The site on this Carboxydothermus glutaredoxin poses a mixed chemical problem. A helix presents aromatic rings among charged side chains, while the neighbouring threonine-rich loops expose backbone that needs hydrogen-bond partners. An antibody Fv has to accommodate both.

Target: MAKIELFSTPTCPYCRLVRNFLQEKGLNFTDYDITKDLDAFERMFKTTGYTTVPTLIINDKEVIIGLDEERILKAVNES

Starting Fv: VH: DVKLQESGGGLVQPGGSLKLSCAASGFTFSKSAMSWVRQTPEKRLEWVAYIAADGSETYYPDTVKGRFTISRDNAKNTLYLQMNSLKEDTAMYYCARNYITEYYGLLIDVWGAGTTVTVSS VL: DIQMTQSPSSLSASLGGKVTITCKASQDIRNNLAWYQHKPGKGPRLLIHYASILQPGIPSRFSGSGSGRDYSFSISNLEPEDIATYYCLQNARYFTFGGGTKLEIK

Here is the predicted structure of the unmutated complex.
């Protein structure tokens, strides 16, 4: 199904909201903690130019910043 | 105490080159990304280079891309900025530490006192 | 690219008073905004990050607020040591500084 990568931190409130949304929709995702996984941080920065979380990359192409439920579901359904 | 100390500034002619150094202490240098930020004569602050903690990635704004090269020597706790083809680059240059905040991402948290570069014919 | 418009460029205020400085971003930066204090001969000092979170050791008379594109920074109970230039920084996408505000105390 759709490949979902979430770049996050444990203490970021909007990261928790995004995480909860994905879980409630039954969507599988990989959750990268950028405070501990510096390679993940650098990949987020390289791919998107964004240096902040939450950031989603869906199917290696759609970049979604923050909790945008409509865009997330659209990107997942287009896989 | 985190300390960043820049050196290597000076007077240089247009088209010339200069290499800045920054000695770091008081933290694990190899685990922190680093930046160079400059203050122009008009007192504007401009980010000019970023390097990942292990040196694997670098980023530059378009104003200096291709002319400036950031590098680091983690064994010597030293950050560098090679500046070539100098033109409108007169500024105070600051070495700065990047920190990934547990809240929301990348920040610039500690700065050196700066070193002055003057490009003058 | 995200641009930052900081105002005013300078201001003068009395000891014990309050000042407010604003920054406006060209797009929503989701509170990814920091405030720095800069004094001659020193590097800038981080005061506030994520629009409103004080750095450890910064007095509570410094405060920040805002959301979206519009952010404010205030100093209450002004002291002589607050004479400085203040800058905002957006850190949502790369780094862009506001133009700075020079604070004088009369």
């Amino acid at each position: 199904m759709a490949k979902i990568e979430l770049f996050s931190t444990p203490t970021c409130p909007y990261c928790r909201l995004v995480r909860n949304f994905l879980q409630e929709k039954g969507l599988n995702f990989t959750d990268y903690d950028i405070t501990k996984d510096l390679d993940a941080f650098e990949r987020m920065f390289k791919t998107t130019g964004y240096t902040t979380v939450p950031t989603l990359i869906i199917n290696d192409k759609e970049v979604i910043i923050g909790l945008d439920e409509e865009r997330i579901l659209k990107a997942v359904n287009e896989s | 105490d985190v300390k960043l100390q820049e050196s290597g500034g000076g007077l240089v002619q247009p088209g010339g080159s200069l290499k800045l150094s920054c000695a770091a202490s008081g933290f694990t240098f190899s685990k922190s990304a680093m930046s160079w930020v400059r203050q122009t004569p008009e007192k504007r602050l401009e980010w000019v280079a970023y390097i990942a903690a292990d040196g694997s990635e670098t980023y530059y704004p378009d104003t200096v891309k291709g002319r400036f090269t950031i590098s680091r020597d983690n064994a010597k706790n030293t950050l560098y900025l090679q500046m070539n083809s100098l033109k409108e680059d007169t500024a105070m240059y600051y070495c700065a530490r990047n920190y990934i905040t547990e809240y929301y991402g990348l920040l610039i948290d500690v700065w050196g006192a700066g070193t002055t570069v003057t490009v003058s014919s | 690219d995200i641009q930052m418009t900081q105002s005013p460029s300078s201001l003068s205020a009395s000891l014990g008073g309050k000042v407010t400085i604003t920054c406006k971003a060209s797009q929503d930066i989701r509170n990814n905004l920091a405030w720095y204090q800069h004094k001659p001969g020193k590097g800038p000092r981080l005061l506030i990050h994520y629009a409103s979170i004080l750095q450890p050791g910064i007095p509570s008379r410094f405060s920040g607020s805002g959301s979206g594109r519009d952010y404010s920074f205030s100093i209450s109970n002004l002291e002589p040591e607050d004479i400085a230039t203040y800058y905002c920084l957006q850190n949502a996408r790369y780094f862009t500084f506001g133009g700075g505000t020079k604070l004088e105390i009369k």

Numbering runs sequentially along each chain. Every structure and every effect on binding described here came from computational prediction, not from measurement.

In the starting design, VH CDR-H2 faced the target's Glu42, Phe45 and Lys46, while CDR-H3 and VL CDR-L3 met its loop around Thr51. Each mutant was built on the reference, the best design up to that point.

## Mutant 1: VH 50, VL 92

VH Tyr50 to Phe with VL Ala92 to Thr produced weaker predicted binding. Without the hydroxyl, VH 50 lost its hydrogen bond to the target's Glu42, though it still touched Phe45. VL Thr92 reached the target's Tyr50, but VL Arg30 and Asn32 let go of Thr52. Either edit could have been responsible.

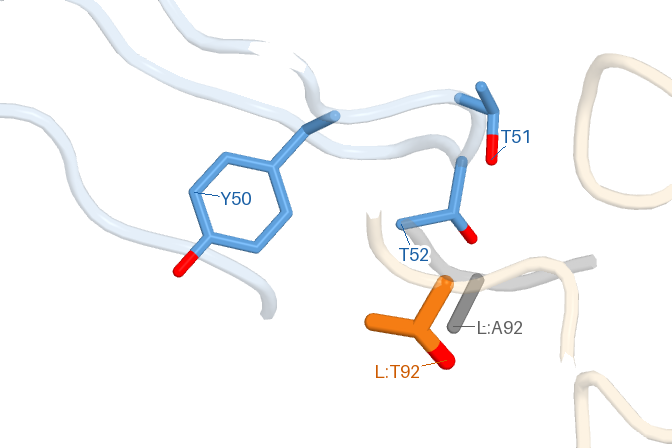
VL Ala92 to Thr beside the target's Tyr50, Thr51 and Thr52, with the old side chain gray, the new one orange and the target blue. The close-ups each come from a single predicted structure, whose polar contacts are dashed; some don't hold up in repeat predictions, and the text doesn't count them.

## Mutant 2: VH 50, VH 52

Incorporating VH Tyr50 to Ser and VH Ala52 to Tyr was predicted to reduce affinity sharply. Both original residues had lain against the target's Glu42, and the mutant could not be placed reliably. Removing one ring and adding another nearby may have spoiled the fit.

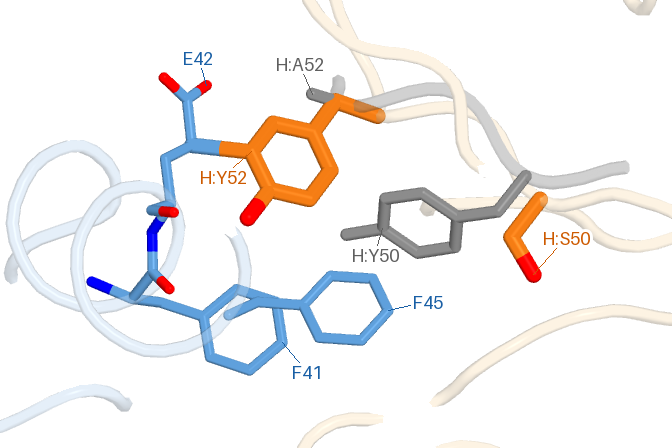
VH Tyr50 to Ser and Ala52 to Tyr, with the target's Phe41, Glu42 and Phe45.

## Mutant 3: VL 94

In modelled binding, the VL Tyr94 to Pro variant was improved, and it became the reference. Proline kept the contact with the target's Phe45 but, lacking an amide hydrogen, gave up the backbone bond to Gly49. The contacts do not explain the gain, although a stiffer CDR-L3 might.

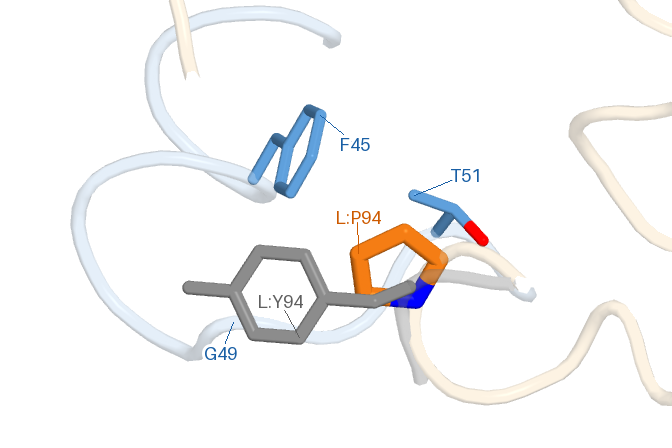
VL Tyr94 to Pro, with the target's Phe45, Gly49 and Thr51.

## Mutant 4: VH 103, VH 106

Predicted affinity after VH Tyr103 to Phe and VH Leu106 to Phe stood far below the reference's. Phe103 settled against the target's Thr11. Phe106 still touched the target's Phe41 and Thr51 but lost leucine's backbone bond to Thr51, suggesting that the larger ring pushed the loops out of register.

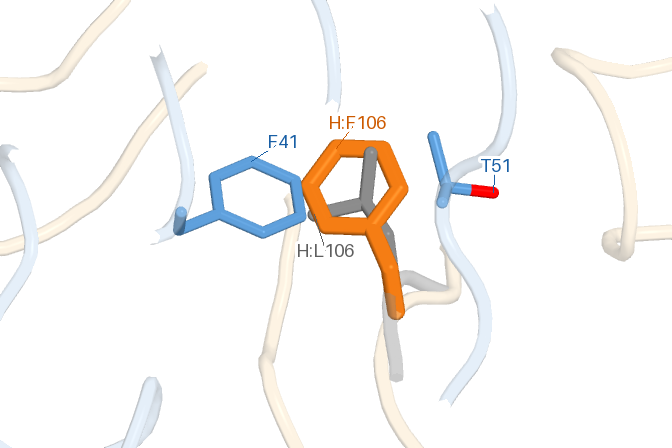
VH Leu106 to Phe, with the target's Phe41 and Thr51.

## Mutant 5: VH 52, VL 92

VH Ala52 to His with VL Ala92 to Val gave weaker computed binding. Histidine reached the target's Leu38 and hydrogen-bonded to Glu42, while valine added contact with its Tyr50 and kept the backbone bonds to Thr51. These apparent gains leave the decline unexplained.

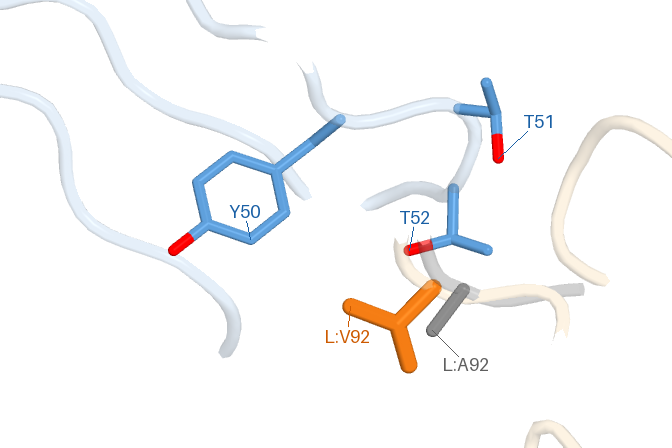
VL Ala92 to Val, with the target's Tyr50, Thr51 and Thr52.

## Mutant 6: VH 50, VL 50

Introducing VH Tyr50 to Trp and VL Tyr50 to Phe cut predicted affinity greatly. Tryptophan lay against the target's Phe41 and Phe45 but abandoned Glu42, and VH Tyr59 lost its bond to the target's Lys46 backbone. VL 50 had only grazed the target's Tyr14, so I suspect the tryptophan.

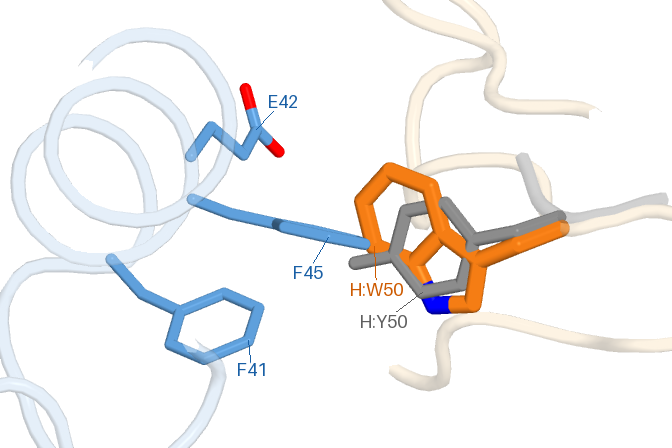
VH Tyr50 to Trp, with the target's Phe41, Glu42 and Phe45.

## Mutant 7: VH 57

The VH Glu57 to Thr variant was essentially unchanged in predicted binding and was not kept. The salt bridge to the target's Lys46 disappeared, leaving only a brush with Glu42. That ion pair apparently contributed little, as is common where water competes.

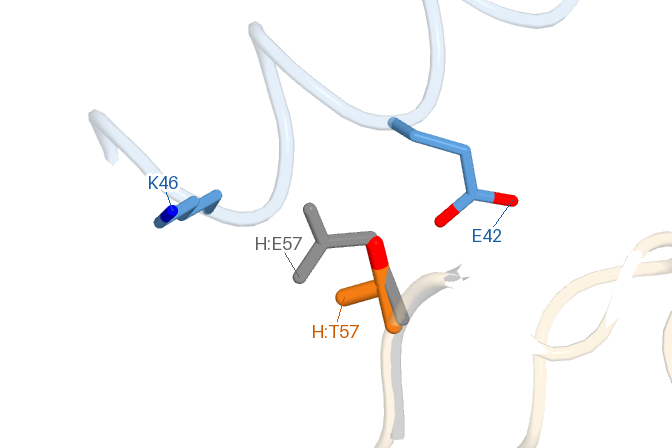
VH Glu57 to Thr, with the target's Glu42 and Lys46.

## Mutant 8: VH 59

Computed affinity after VH Tyr59 to Leu fell below the reference's. Leucine still met the target's Phe45 but lost both the packing against Lys46 and the hydrogen bond to its backbone. Tyrosine's reach probably mattered here.

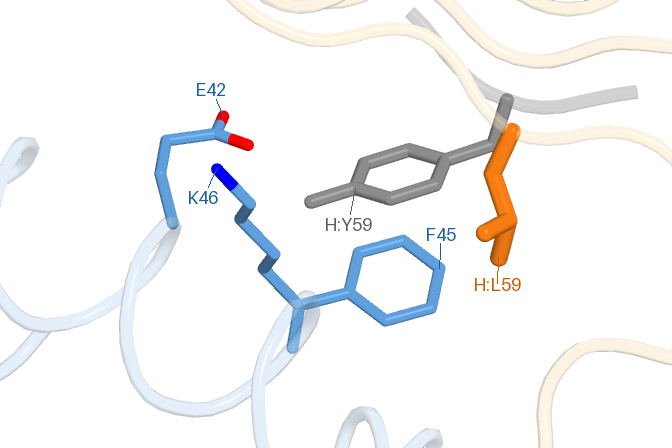
VH Tyr59 to Leu, with the target's Glu42, Phe45 and Lys46.

## Mutant 9: VH 102, VL 92

VH Glu102 to Asp with VL Ala92 to Leu produced tighter predicted binding, and both were carried forward. VH 102 bonded to the target's Thr9 and Thr11 through its backbone, as before. VL Leu92 added packing against the target's Tyr50 and Thr52 while preserving the Thr51 bonds, making it the likelier contributor, though it was not tested alone.

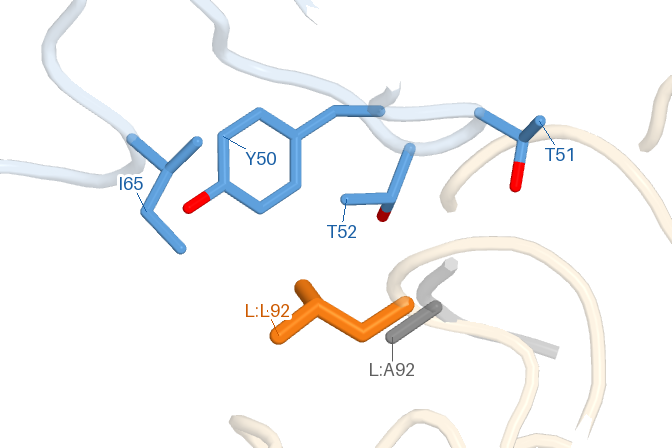
VL Ala92 to Leu, with the target's Tyr50, Thr51, Thr52 and Ile65.

## Mutant 10: VH 102, VL 93

Incorporating VH Asp102 to Glu and VL Arg93 to Tyr lowered modelled affinity. The contacts of VH 102 were unaltered. VL 93 switched from the target's Tyr50 to Phe45, VL Pro94 lost Phe45, and VL Leu92 lost its backbone bonds to the target's Thr51. The new ring seems to have displaced CDR-L3.

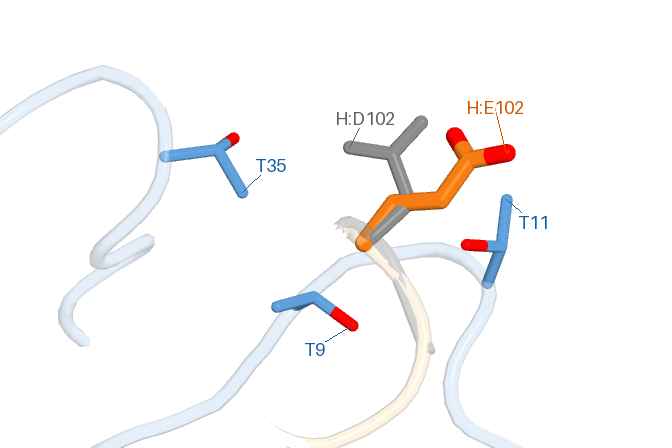
VH Asp102 to Glu, with the target's Thr9, Thr11 and Thr35.

## Mutant 11: VH 33, VH 57, VL 93

The variant combining VH Ala33 to Gln, VH Glu57 to Tyr and VL Arg93 to Ser was predicted to bind better and became the reference. VH Gln33 made a new hydrogen bond to the target's Glu42. VH Tyr57 exchanged the Lys46 salt bridge for packing against the target's Phe45 and Lys46, and framework VH Trp47 also met Phe45. VL Ser93 only skimmed the target's Tyr50, which arginine had leaned against. Better coverage of the helix plausibly helped, but the credit cannot be divided.

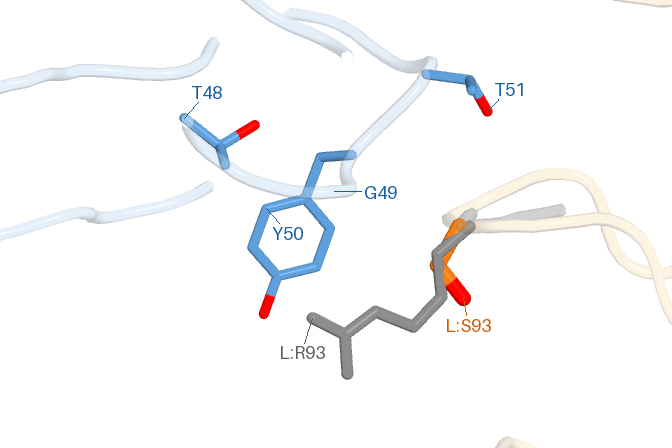
VL Arg93 to Ser, with the target's Thr48, Gly49, Tyr50 and Thr51.

## Mutant 12: VH 105, VL 50

Expected affinity after VH Gly105 to Ala and VL Tyr50 to Arg stood far below the reference's. The new methyl pressed against the target's Thr52, and VH Gln33 lost its bond to the target's Glu42. VL 50 stayed marginal, near the target's Tyr14. CDR-H3 may need glycine's small size or backbone freedom.

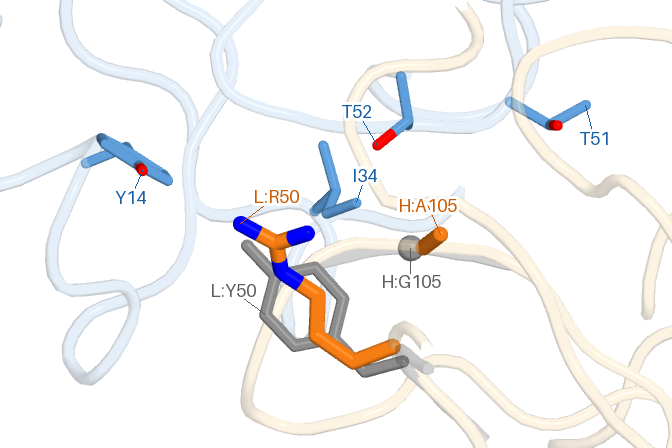
VH Gly105 to Ala and VL Tyr50 to Arg, with the target's Tyr14, Ile34, Thr51 and Thr52.

## Mutant 13: VH 100, VH 101

VH Ile100 to Tyr with VH Thr101 to Ser gave much weaker predicted binding. No trustworthy binding arrangement emerged. Isoleucine had nestled against the target's Ile34 and Phe41, whereas Thr101 was peripheral, so tyrosine may have been too large for that hydrophobic patch.

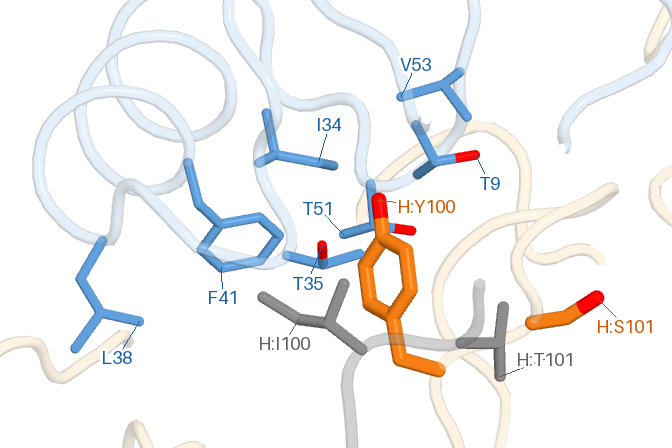
VH Ile100 to Tyr and Thr101 to Ser, with target residues including Ile34, Thr35 and Phe41.

## Mutant 14: VH 53, VL 94

Introducing VH Ala53 to His and VL Pro94 to Tyr boosted computed affinity, and both were kept. Histidine rested against the target's Leu38, which alanine had scarcely reached. The restored VL tyrosine covered the target's Phe45 and Gly49, and VL Ser93 now bonded to the Gly49 backbone. Since proline had earlier been preferred, either histidine drove the gain or the remodelled CDR-L3 now suited tyrosine.

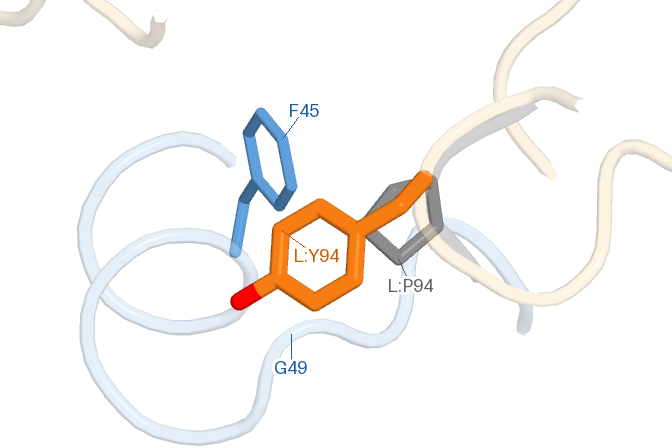
VL Pro94 to Tyr, with the target's Phe45 and Gly49.

## Mutant 15: VH 50, VH 57

In modelled binding, the variant with VH Tyr50 to Arg and VH Tyr57 to Gln was impaired. Arginine formed a salt bridge with the target's Glu42 and still touched Phe45, but glutamine withdrew from Phe45 and Lys46, and VH Trp47 lost Phe45 too. The ion pair apparently could not compensate for the lost aromatic cover.

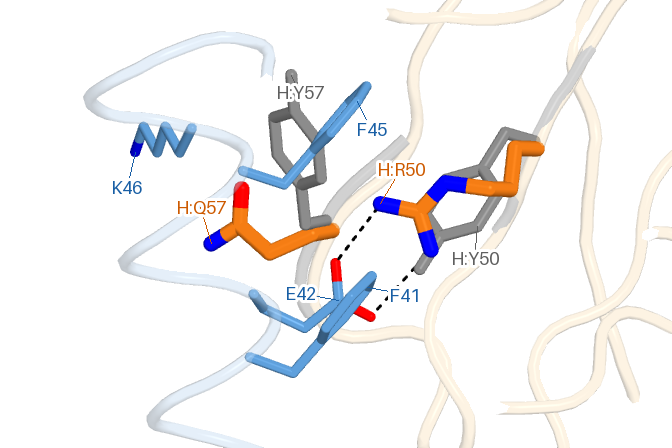
VH Tyr50 to Arg and Tyr57 to Gln, with the target's Phe41, Glu42, Phe45 and Lys46.

## Mutant 16: VH 101, VH 107

Predicted affinity after VH Thr101 to Asn and VH Leu107 to Ile stood above the reference's, so both were retained. Asn101 hardly reached the target's Thr9, and position 107 made no persistent contact. Hydrogen bonds from VH Tyr104 and VL Asn32 to the target's Thr52 gave way to packing by Asn32. The contacts offer no clear explanation, and the effect may have been indirect, through CDR-H3 shape.

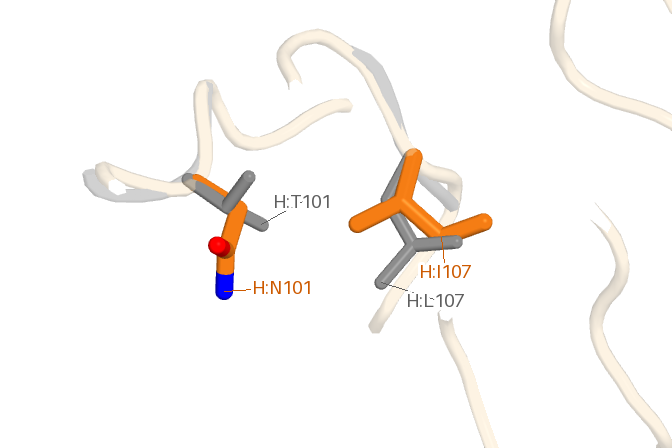
VH Thr101 to Asn and Leu107 to Ile, with no target residue near enough to be drawn.

## Mutant 17: VH 102, VL 92

VH Asp102 to Asn with VL Leu92 to Tyr produced far weaker predicted binding. Both positions kept their contacts, but VL Arg30 and Asn32 stopped packing against the target's Ile65 and Thr52, and VH Tyr103 slid from the target's Pro13 to Thr11. Crowding by the ring or loss of the negative charge could have been the cause.

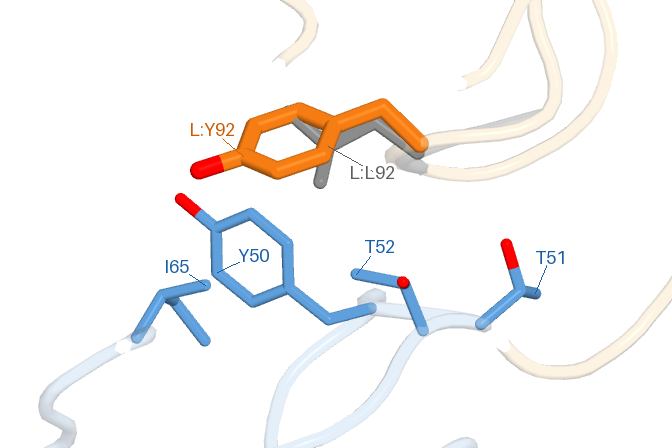
VL Leu92 to Tyr, with the target's Tyr50, Thr51, Thr52 and Ile65.

## Mutant 18: VH 105, VL 94

Incorporating VH Gly105 to Gln and VL Tyr94 to Ile was predicted to reduce affinity severely. VL Ile94 kept the target's Phe45 and bonded to the Gly49 backbone. CDR-H3, however, shifted: VH Tyr104 moved against the target's Cys12, Ile100 left the target's Ile34 and Thr35, and Asp102 lost its bond to Thr9. As with alanine, a side chain at VH 105 probably disturbed the loop.

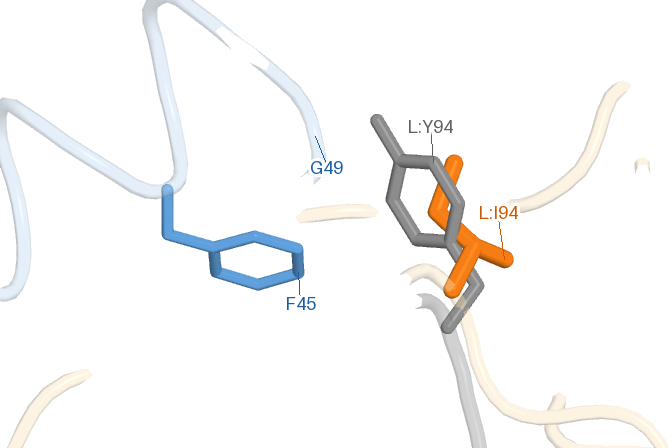
VL Tyr94 to Ile, with the target's Phe45 and Gly49.

## What the target wants

The best design was mutant 16, with a confidently modelled interface and far better predicted binding than the start. It carried new residues at VH Gln33, His53, Tyr57, Asn101, Asp102 and Ile107, and at VL Leu92 and Ser93.

Final Fv: VH: DVKLQESGGGLVQPGGSLKLSCAASGFTFSKSQMSWVRQTPEKRLEWVAYIAHDGSYTYYPDTVKGRFTISRDNAKNTLYLQMNSLKEDTAMYYCARNYINDYYGLIIDVWGAGTTVTVSS VL: DIQMTQSPSSLSASLGGKVTITCKASQDIRNNLAWYQHKPGKGPRLLIHYASILQPGIPSRFSGSGSGRDYSFSISNLEPEDIATYYCLQNLSYFTFGGGTKLEIK

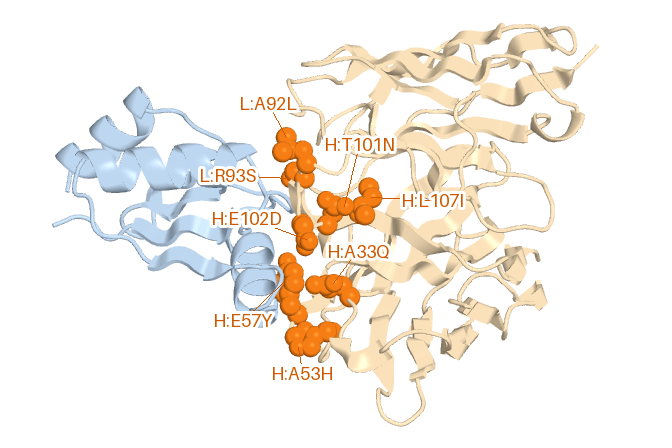
The final complex, with the target pale blue, the Fv pale orange and side chains that differ from the start as orange spheres.

On the target's helix, the predictions favor aromatic cover for Phe45 and Lys46, supplied by tyrosines at VH 50, 57 and 59 and VL 94, and neutral hydrogen-bond donors for Glu42, at VH 33 and 50. Salt bridges offered no evident advantage.

Around the target's Ile34, Phe41 and Thr51, they favor medium-sized aliphatic side chains, namely VH Ile100 and Leu106 and VL Leu92, with the backbone bonds to Thr51 intact. Since most edits came in combination, the warnings are tentative: avoid rings at those three positions, any side chain at VH 105, bulk at VH 52, and replacing VH Tyr50 or Tyr59.